Designing a minibinder against FtsK

The target, DNA translocase FtsK from Sphingobium (possibly a single domain of it): MYEGHDGRPEPSRPAPAPTADDAERFTAALSLVVDHQNASTSWLQRQMRIGYNSAQRLIEELERKGVVGPPNHIGKRDVLISAGGQPAIAIATA

The starting binder, 88 residues long: SERERRIRRIMAILAIAADYYGPSPVAARIAAREVRRLLRRRPMSFERGVEVVIRVNRALADAGPEADNPERARRVVQRVIREVEREQ

Predicted structure:
Amino acid sequence: MYEGHDGRPEPSRPAPAPTADDAERFTAALSLVVDHQNASTSWLQRQMRIGYNSAQRLIEELERKGVVGPPNHIGKRDVLISAGGQPAIAIATA
Amino acid sequence: SERERRIRRIMAILAIAADYYGPSPVAARIAAREVRRLLRRRPMSFERGVEVVIRVNRALADAGPEADNPERARRVVQRVIREVEREQ
């Protein structure tokens, strides 16, 4: 478990080498998005108590990995990974 | 089946999270095999499966370049799986 201070807005922070902590943060974001079927950056920011730029980077990584779609005409993103077996039909199989 | 879909979902999360860590495809393949075997013999909730994913990926990251060795990666993953099973 990492210190809870990362969840707070902190504009100035040392840039450490990639860590298990970064991977845990990504995995937590991934599971939240899939479990809740919500790809909103601001929602994710609130759930994880992290800065907006950090949440935006996580959402962009999720897009790169095929977890969420690109923003559509109105700025919303689809979640491409099934949460309970239903959304996979609309995304993965079509 | 519903169980197969849950396993597939957990496995997708493992693969995506491992890919985020970078270039250890050997470790990713070992983790996928061992975690899938666990999930098949021990059905568990999505949340527990995600916990397993987090622990496995953290342990592989901590091992660093040693995880490029298949025997080492397997040992790391199996140790984590045994710890998880003991805590249940």
């Amino acid at each position: 478990m990492y210190e809870g201070h990362d969840g707070r807005p902190e504009p100035s922070r040392p840039a450490p080498a990639p860590t298990a902590d970064d991977a845990e943060r990504f995995t937590a974001a991934l599971s939240l998005v899939v479990d809740h079927q919500n790809a909103s950056t601001s929602w994710l920011q609130r759930q994880m108590r992290i800065g907006y730029n950090s949440a935006q980077r996580l959402i962009e990584e999720l897009e790169r990995k095929g977890v969420v779609g690109p923003p559509n005409h109105i700025g919303k993103r689809d979640v491409l990974i099934s949460a309970g077996g239903q959304p996979a039909i609309a995304i993965a199989t079509a | 089946s519903e169980r197969e879909r849950r396993i597939r979902r957990i496995m997708a999360i493992l693969a995506i999270a491992a890919d985020y860590y970078g270039p250890s495809p050997v470790a990713a393949r070992i983790a996928a095999r061992e975690v899938r075997r666990l999930l098949r013999r021990r059905p568990m909730s999505f949340e527990r499966g995600v916990e397993v994913v987090i622990r496995v990926n953290r342990a592989l990251a901590d091992a660093g370049p040693e995880a490029d060795n298949p025997e080492r990666a397997r040992r790391v993953v199996q140790r984590v799986i045994r710890e998880v099973e003991r805590e249940q």

The site is a largely helical surface of the target. Phe26, Leu30, Val34 and Val67 make a hydrophobic patch, flanked by Ala20, Ala23, Thr27 and Ser31 and by the charged Glu24, Asp35 and Lys65, with a loop around Ala83 at one edge. The binder meets it with helices 1 and 3.

All structures and binding outcomes here come from computation, and none is measured. Each candidate is compared with the parent sequence, the best design up to that point. Mutations are always in the binder.

Problem: Should Ile13→Thr + Ile16→Ser go into the affinity-maturation round?

Solution: No; the pair is predicted to undermine binding severely. In the parent, both helix 1 isoleucines touch target Leu30, and Ile16 also reaches Phe26, Lys65 and Val67. The candidate has no reliable pose, plausibly because smaller, polar side chains cover this hydrophobic patch poorly.

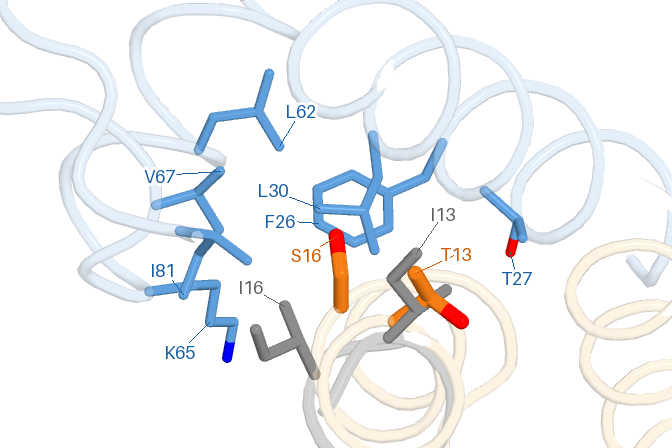
Ile13→Thr + Ile16→Ser laid onto the parent's pose near target Phe26, Leu30 and Val67, with old side chains gray, new ones orange and target residues blue. These views use one predicted model apiece and draw its polar contacts as dashes; some don't hold up in repeat predictions, and the text doesn't count them.

Problem: What verdict would you give Val50→Ile + Ile54→Leu for binding the target?

Solution: Neutral; predicted binding is about flat. On helix 3, position 50 still rests against target Ser31, and position 54 against Glu24 and Thr27. Similar aliphatic side chains seem to do the same job here, and the parent stays.

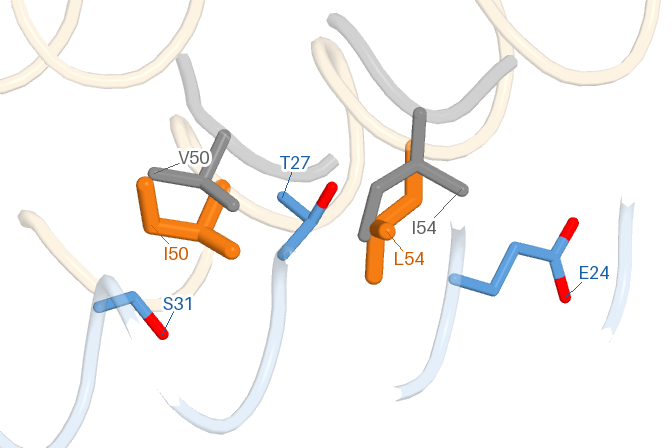
Val50→Ile + Ile54→Leu beside target Glu24, Thr27 and Ser31.

Problem: What does Tyr20→Val + Gln78→Leu do to affinity for the target?

Solution: It raises predicted affinity, and this candidate becomes the parent. On helix 1, valine keeps the tyrosine's contacts with target Ala23 and Phe26 but gives up Glu61 and Lys65. Binder Arg9 gains target Gly85, binder Ile13 gains Val34, and binder Tyr21 forms a hydrogen bond to the backbone of Glu24. The smaller side chain may let the helix settle better. Position 78, on helix 4, has no lasting target contact either way, though its contribution cannot be separated.

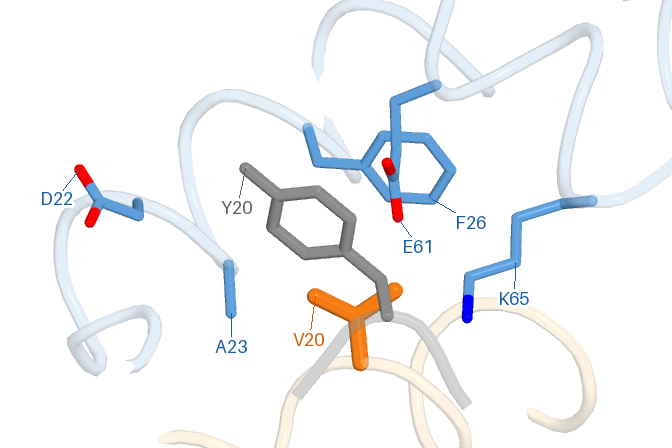
Tyr20→Val near target Ala23, Phe26, Glu61 and Lys65.

Problem: Should Met11→Leu + Ile54→Arg go into the maturation round?

Solution: No; binding is expected to weaken. Position 11 on helix 1 stays clear of the target. Arg54 keeps target Thr27 but loses Glu24, forming no salt bridge despite the opposite charges. Binder Ile13 trades target Val34 for Ser31, while binder Arg9 slips off Gly85 and Tyr21 no longer nestles against Glu24. A compact hydrophobic side chain may suit position 54 better.

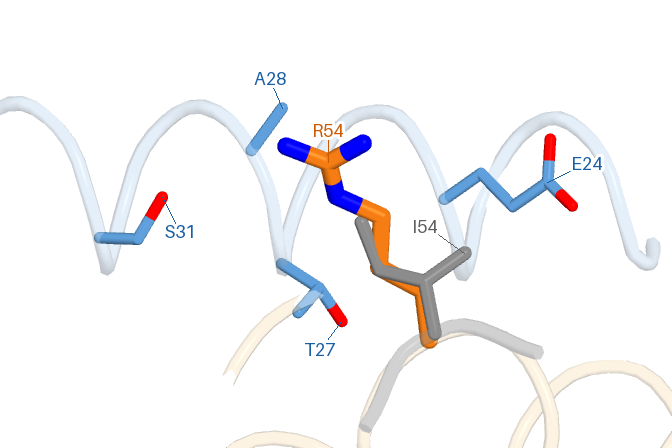
Ile54→Arg beside target Glu24 and Thr27.

Problem: How would you judge Tyr21→Phe + Phe46→Tyr for binding?

Solution: Strongly unfavourable; predicted binding drops sharply. The parent's Tyr21, on helix 1, lies against target Ala20, Ala23 and Glu24, while its Phe46, on helix 3, meets Ser31 and Asp35. Phenylalanine at 21 has no side-chain group to hydrogen-bond with the Glu24 backbone. That may matter, but with two mutations and no dependable pose, the cause is uncertain.

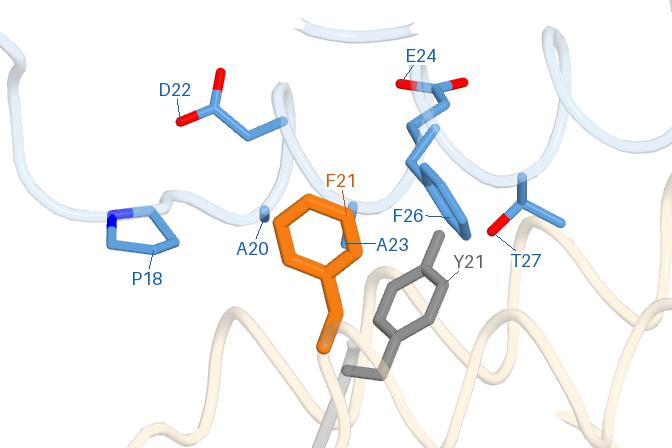
Tyr21→Phe near target Ala20, Ala23 and Glu24.

Problem: What does Tyr21→Asn + Arg58→Lys do to affinity?

Solution: It greatly lowers predicted affinity. In the parent, Arg58 on helix 3 touches target Ala20 and forms salt bridges with Asp21 and Glu24. Lysine keeps the charge but lacks arginine's broad, forked tip, and asparagine removes the ring at binder position 21. Either loss could explain why no convincing complex emerges.

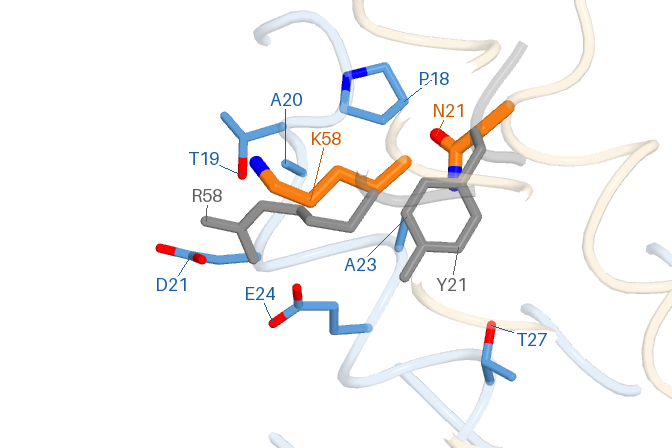
Tyr21→Asn + Arg58→Lys near target Ala20, Asp21 and Glu24.

Problem: Should Tyr21→Trp + Ile54→Arg go into the maturation round?

Solution: No; the modelled binding is far weaker, with no trustworthy pose. Both parent residues touch target Glu24, so two larger side chains may crowd the same area. Arg54 has already appeared in a weaker candidate, so this says little about tryptophan alone.

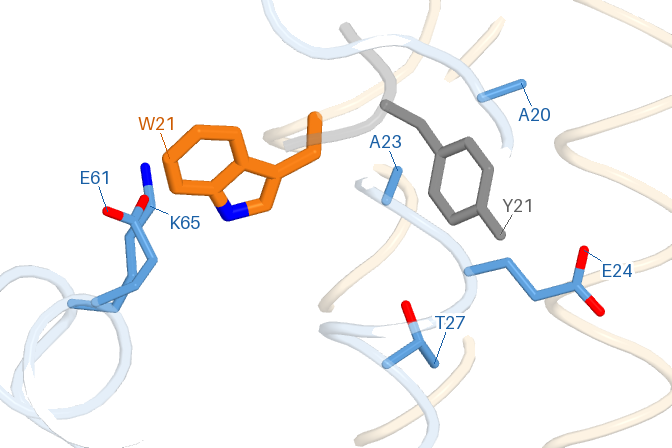
Tyr21→Trp laid onto the parent's pose near target Ala23, Glu24 and Thr27.

Problem: What verdict would you give Arg8→Leu + Ile16→His?

Solution: Strongly unfavourable; computed binding falls steeply and the pose is uncertain. On helix 1, Arg8 only grazes the target loop from Gly84 to Gln86, whereas Ile16 sits among Phe26, Leu30 and Val67. A polar ring in that greasy patch is the likelier problem.

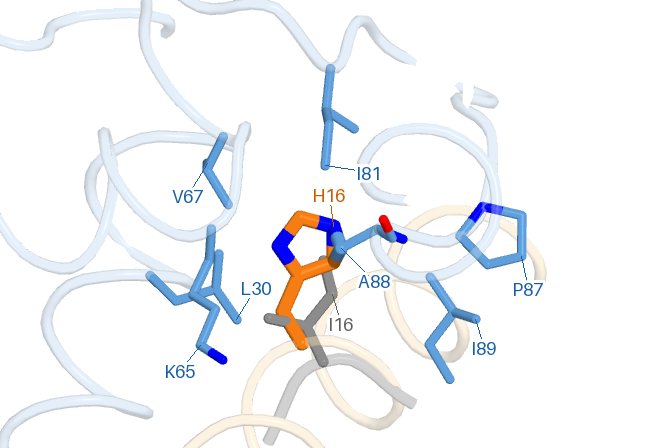
Ile16→His near target Leu30, Lys65, Val67 and Ile81.

Problem: What does Glu47→Arg + Val53→Gln do to affinity?

Solution: It lowers predicted affinity by a wide margin, leaving no credible pose. Binder Glu47 lies near the like-charged target Asp35, so reversing its charge looks helpful on paper, and binder Val53 only brushes target Thr27. These contacts do not explain the result. Glutamine might disturb how helix 3 fits into the binder's own fold.

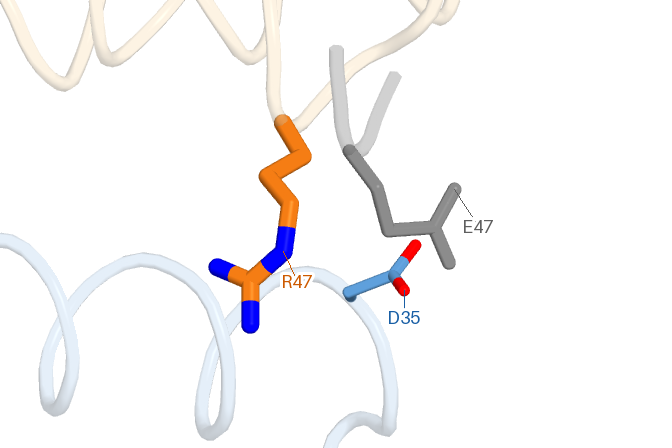
Glu47→Arg beside target Asp35.

Problem: Should Arg5→Met + Ala61→Pro go into the maturation round?

Solution: No; the pair is predicted to damage binding badly, and its placement is unresolved. Both positions are peripheral, with binder Arg5 skimming target Gly84 and binder Ala61 skimming Ala20. Proline lacks the backbone NH that a helix uses for hydrogen bonding, so distortion of helix 3 is a plausible cause.

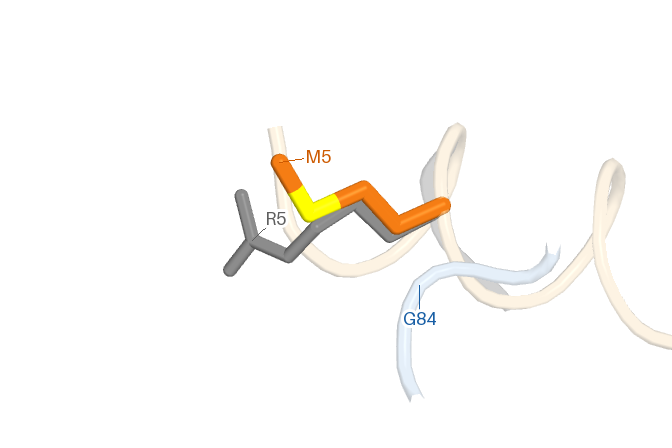
Arg5→Met laid onto the parent's pose beside target Gly84.

Problem: How would you judge Arg9→Tyr + Ile16→Val for binding?

Solution: Strongly unfavourable; expected binding goes far down, without a settled pose. The parent's Arg9, on helix 1, forms a salt bridge with target Asp35, donates a hydrogen bond to the Ala83 backbone and lies along Gly84 and Gly85. Tyrosine cannot supply that charge, and valine at 16 offers less surface to target Phe26, Leu30 and Val67. Both may contribute.

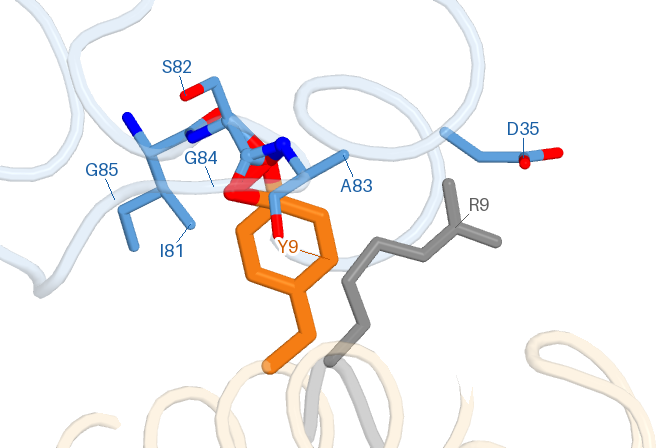
Arg9→Tyr near target Asp35, Ala83, Gly84 and Gly85.

Problem: What does Ile13→Val + Val20→Gly do to affinity?

Solution: It sharply lowers predicted affinity, and no reliable complex is found. Binder Ile13, which meets target Leu30 and Val34, loses just one carbon. Glycine at 20 removes the entire side chain facing target Ala23 and Phe26 and tends to loosen helices, making it the stronger suspect.

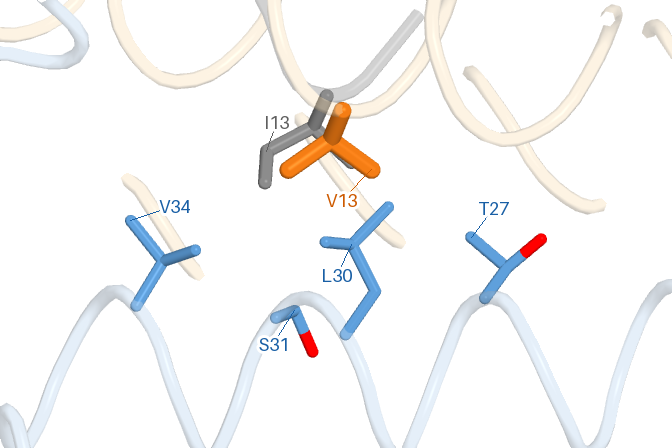
Ile13→Val near target Leu30 and Val34.

Problem: Should Ile13→Val + Tyr21→Trp go into the maturation round?

Solution: Yes; the pair is predicted to boost binding and is carried into the new parent. Binder Val13 keeps target Leu30 but lets go of Val34. Binder Trp21 still covers target Ala20, Ala23 and Glu24, and hydrogen-bonds to Thr27 in place of the Glu24 backbone. Binder Arg58 adds a hydrogen bond to the backbone of target Ala20. The indole's broad face and NH donor plausibly suit this surface, though the credit belongs to the pair. Each mutation appeared earlier in a much weaker candidate, which points to Arg54 and Gly20 as the trouble there.

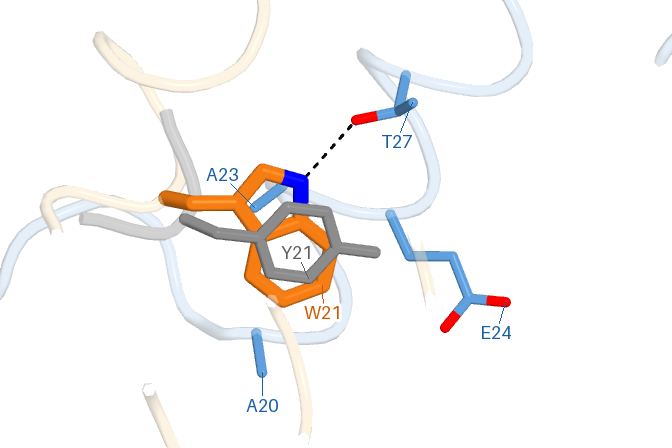
Tyr21→Trp near target Ala20, Ala23, Glu24 and Thr27.

Problem: What verdict would you give Trp21→Phe + Phe46→His?

Solution: Unfavourable; modelled binding goes down. Binder Phe21 touches the same target residues as tryptophan except Thr27, whose hydrogen bond is lost. Binder His46 hydrogen-bonds to target Ser31 and stays against Asp35, but leaves Val34. Binder Arg58 loses its bond to the Ala20 backbone, while Arg8 gains one to that of Gly84. The result fits a preference at 21 for a ring that can hydrogen-bond, although histidine may share the blame.

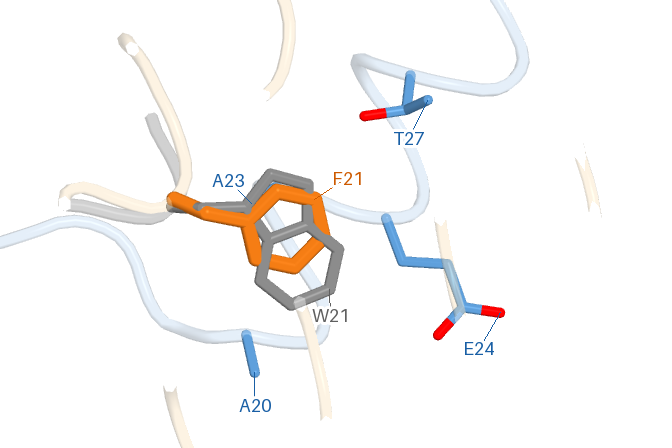
Trp21→Phe near target Ala20, Ala23, Glu24 and Thr27.

Problem: What does Phe46→Leu + Ile54→Leu do to affinity?

Solution: It lowers predicted affinity greatly and leaves the pose in doubt. The parent's Phe46 spans target Ser31, Val34 and Asp35, and its Ile54 meets Glu24 and Thr27. Leu54 was tolerated alongside Ile50 in an earlier parent, so losing the flat ring at 46 is the more likely cause.

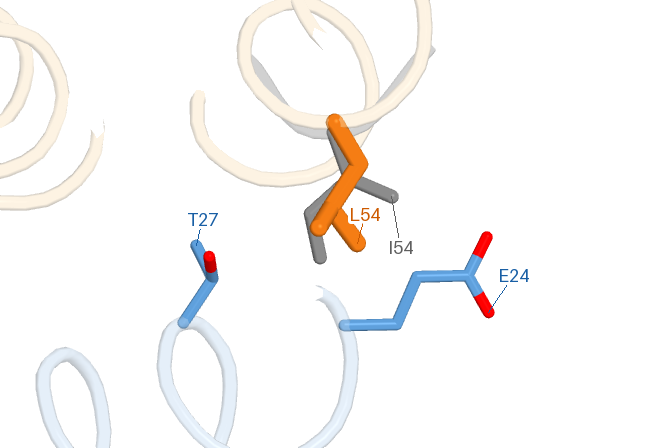
Ile54→Leu beside target Glu24 and Thr27.

Problem: Should Ala17→Ser + Phe46→Tyr go into the maturation round?

Solution: Yes; binding is predicted to improve, and both mutations are kept. On helix 1, Ser17 touches target Thr27 just as alanine does. Binder Tyr46 gives up target Val34 but stays against Ser31 and Asp35, adding a hydrogen bond to the Ser31 backbone. Binder Val13 also gains Ser31. A ring with a hydroxyl seems suited to this polar edge, though serine's share is unknown. Tyr46's earlier poor showing may therefore reflect its pairing with Phe21.

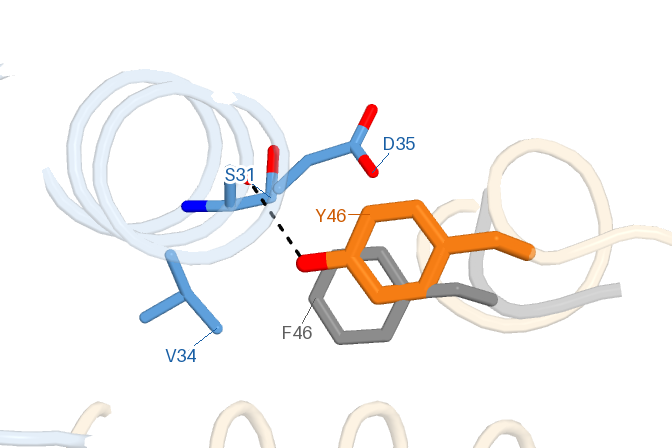
Phe46→Tyr near target Ser31, Val34 and Asp35.

This candidate is the best overall, with a confidently modelled interface and far better predicted binding than the start. It carries Ile13→Val + Ala17→Ser + Tyr20→Val + Tyr21→Trp + Phe46→Tyr + Gln78→Leu.

The final sequence: SERERRIRRIMAVLAISADVWGPSPVAARIAAREVRRLLRRRPMSYERGVEVVIRVNRALADAGPEADNPERARRVVLRVIREVEREQ

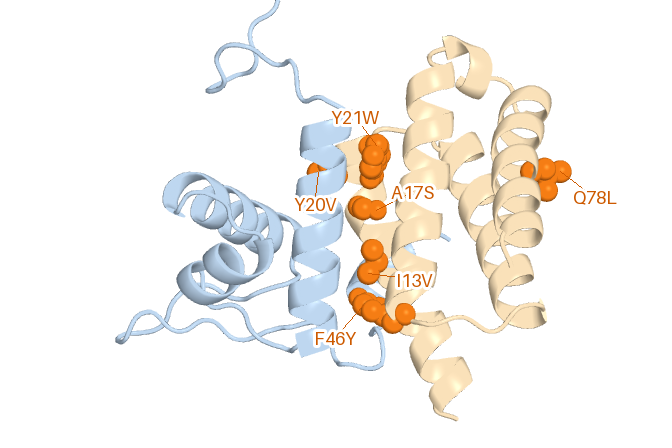
The whole final complex, with the target pale blue, the binder pale orange and the side chains that differ from the start as orange spheres.

For this target, the predictions favour aliphatic side chains on binder helix 1 against the hydrophobic patch: valine or isoleucine at 13, isoleucine at 16 and valine at 20, with a small residue at 17. They favour hydrogen-bonding aromatic rings at either end of the site, with binder Trp21 by target Thr27 and binder Tyr46 by target Ser31. Binder positions 50 and 54 do well with branched hydrophobic residues. Around the rim, the best design pairs binder Arg9 with target Asp35, binder Asp19 with target Lys65, and binder Arg58 with target Asp21 and Glu24.

The predictions argue against polar or smaller residues at binder position 16, glycine at 20, phenylalanine or asparagine at 21, leucine at 46, arginine at 54, proline at 61, and replacing Arg9 or Arg58. Every candidate carries two mutations, so these preferences are inferences from pairs.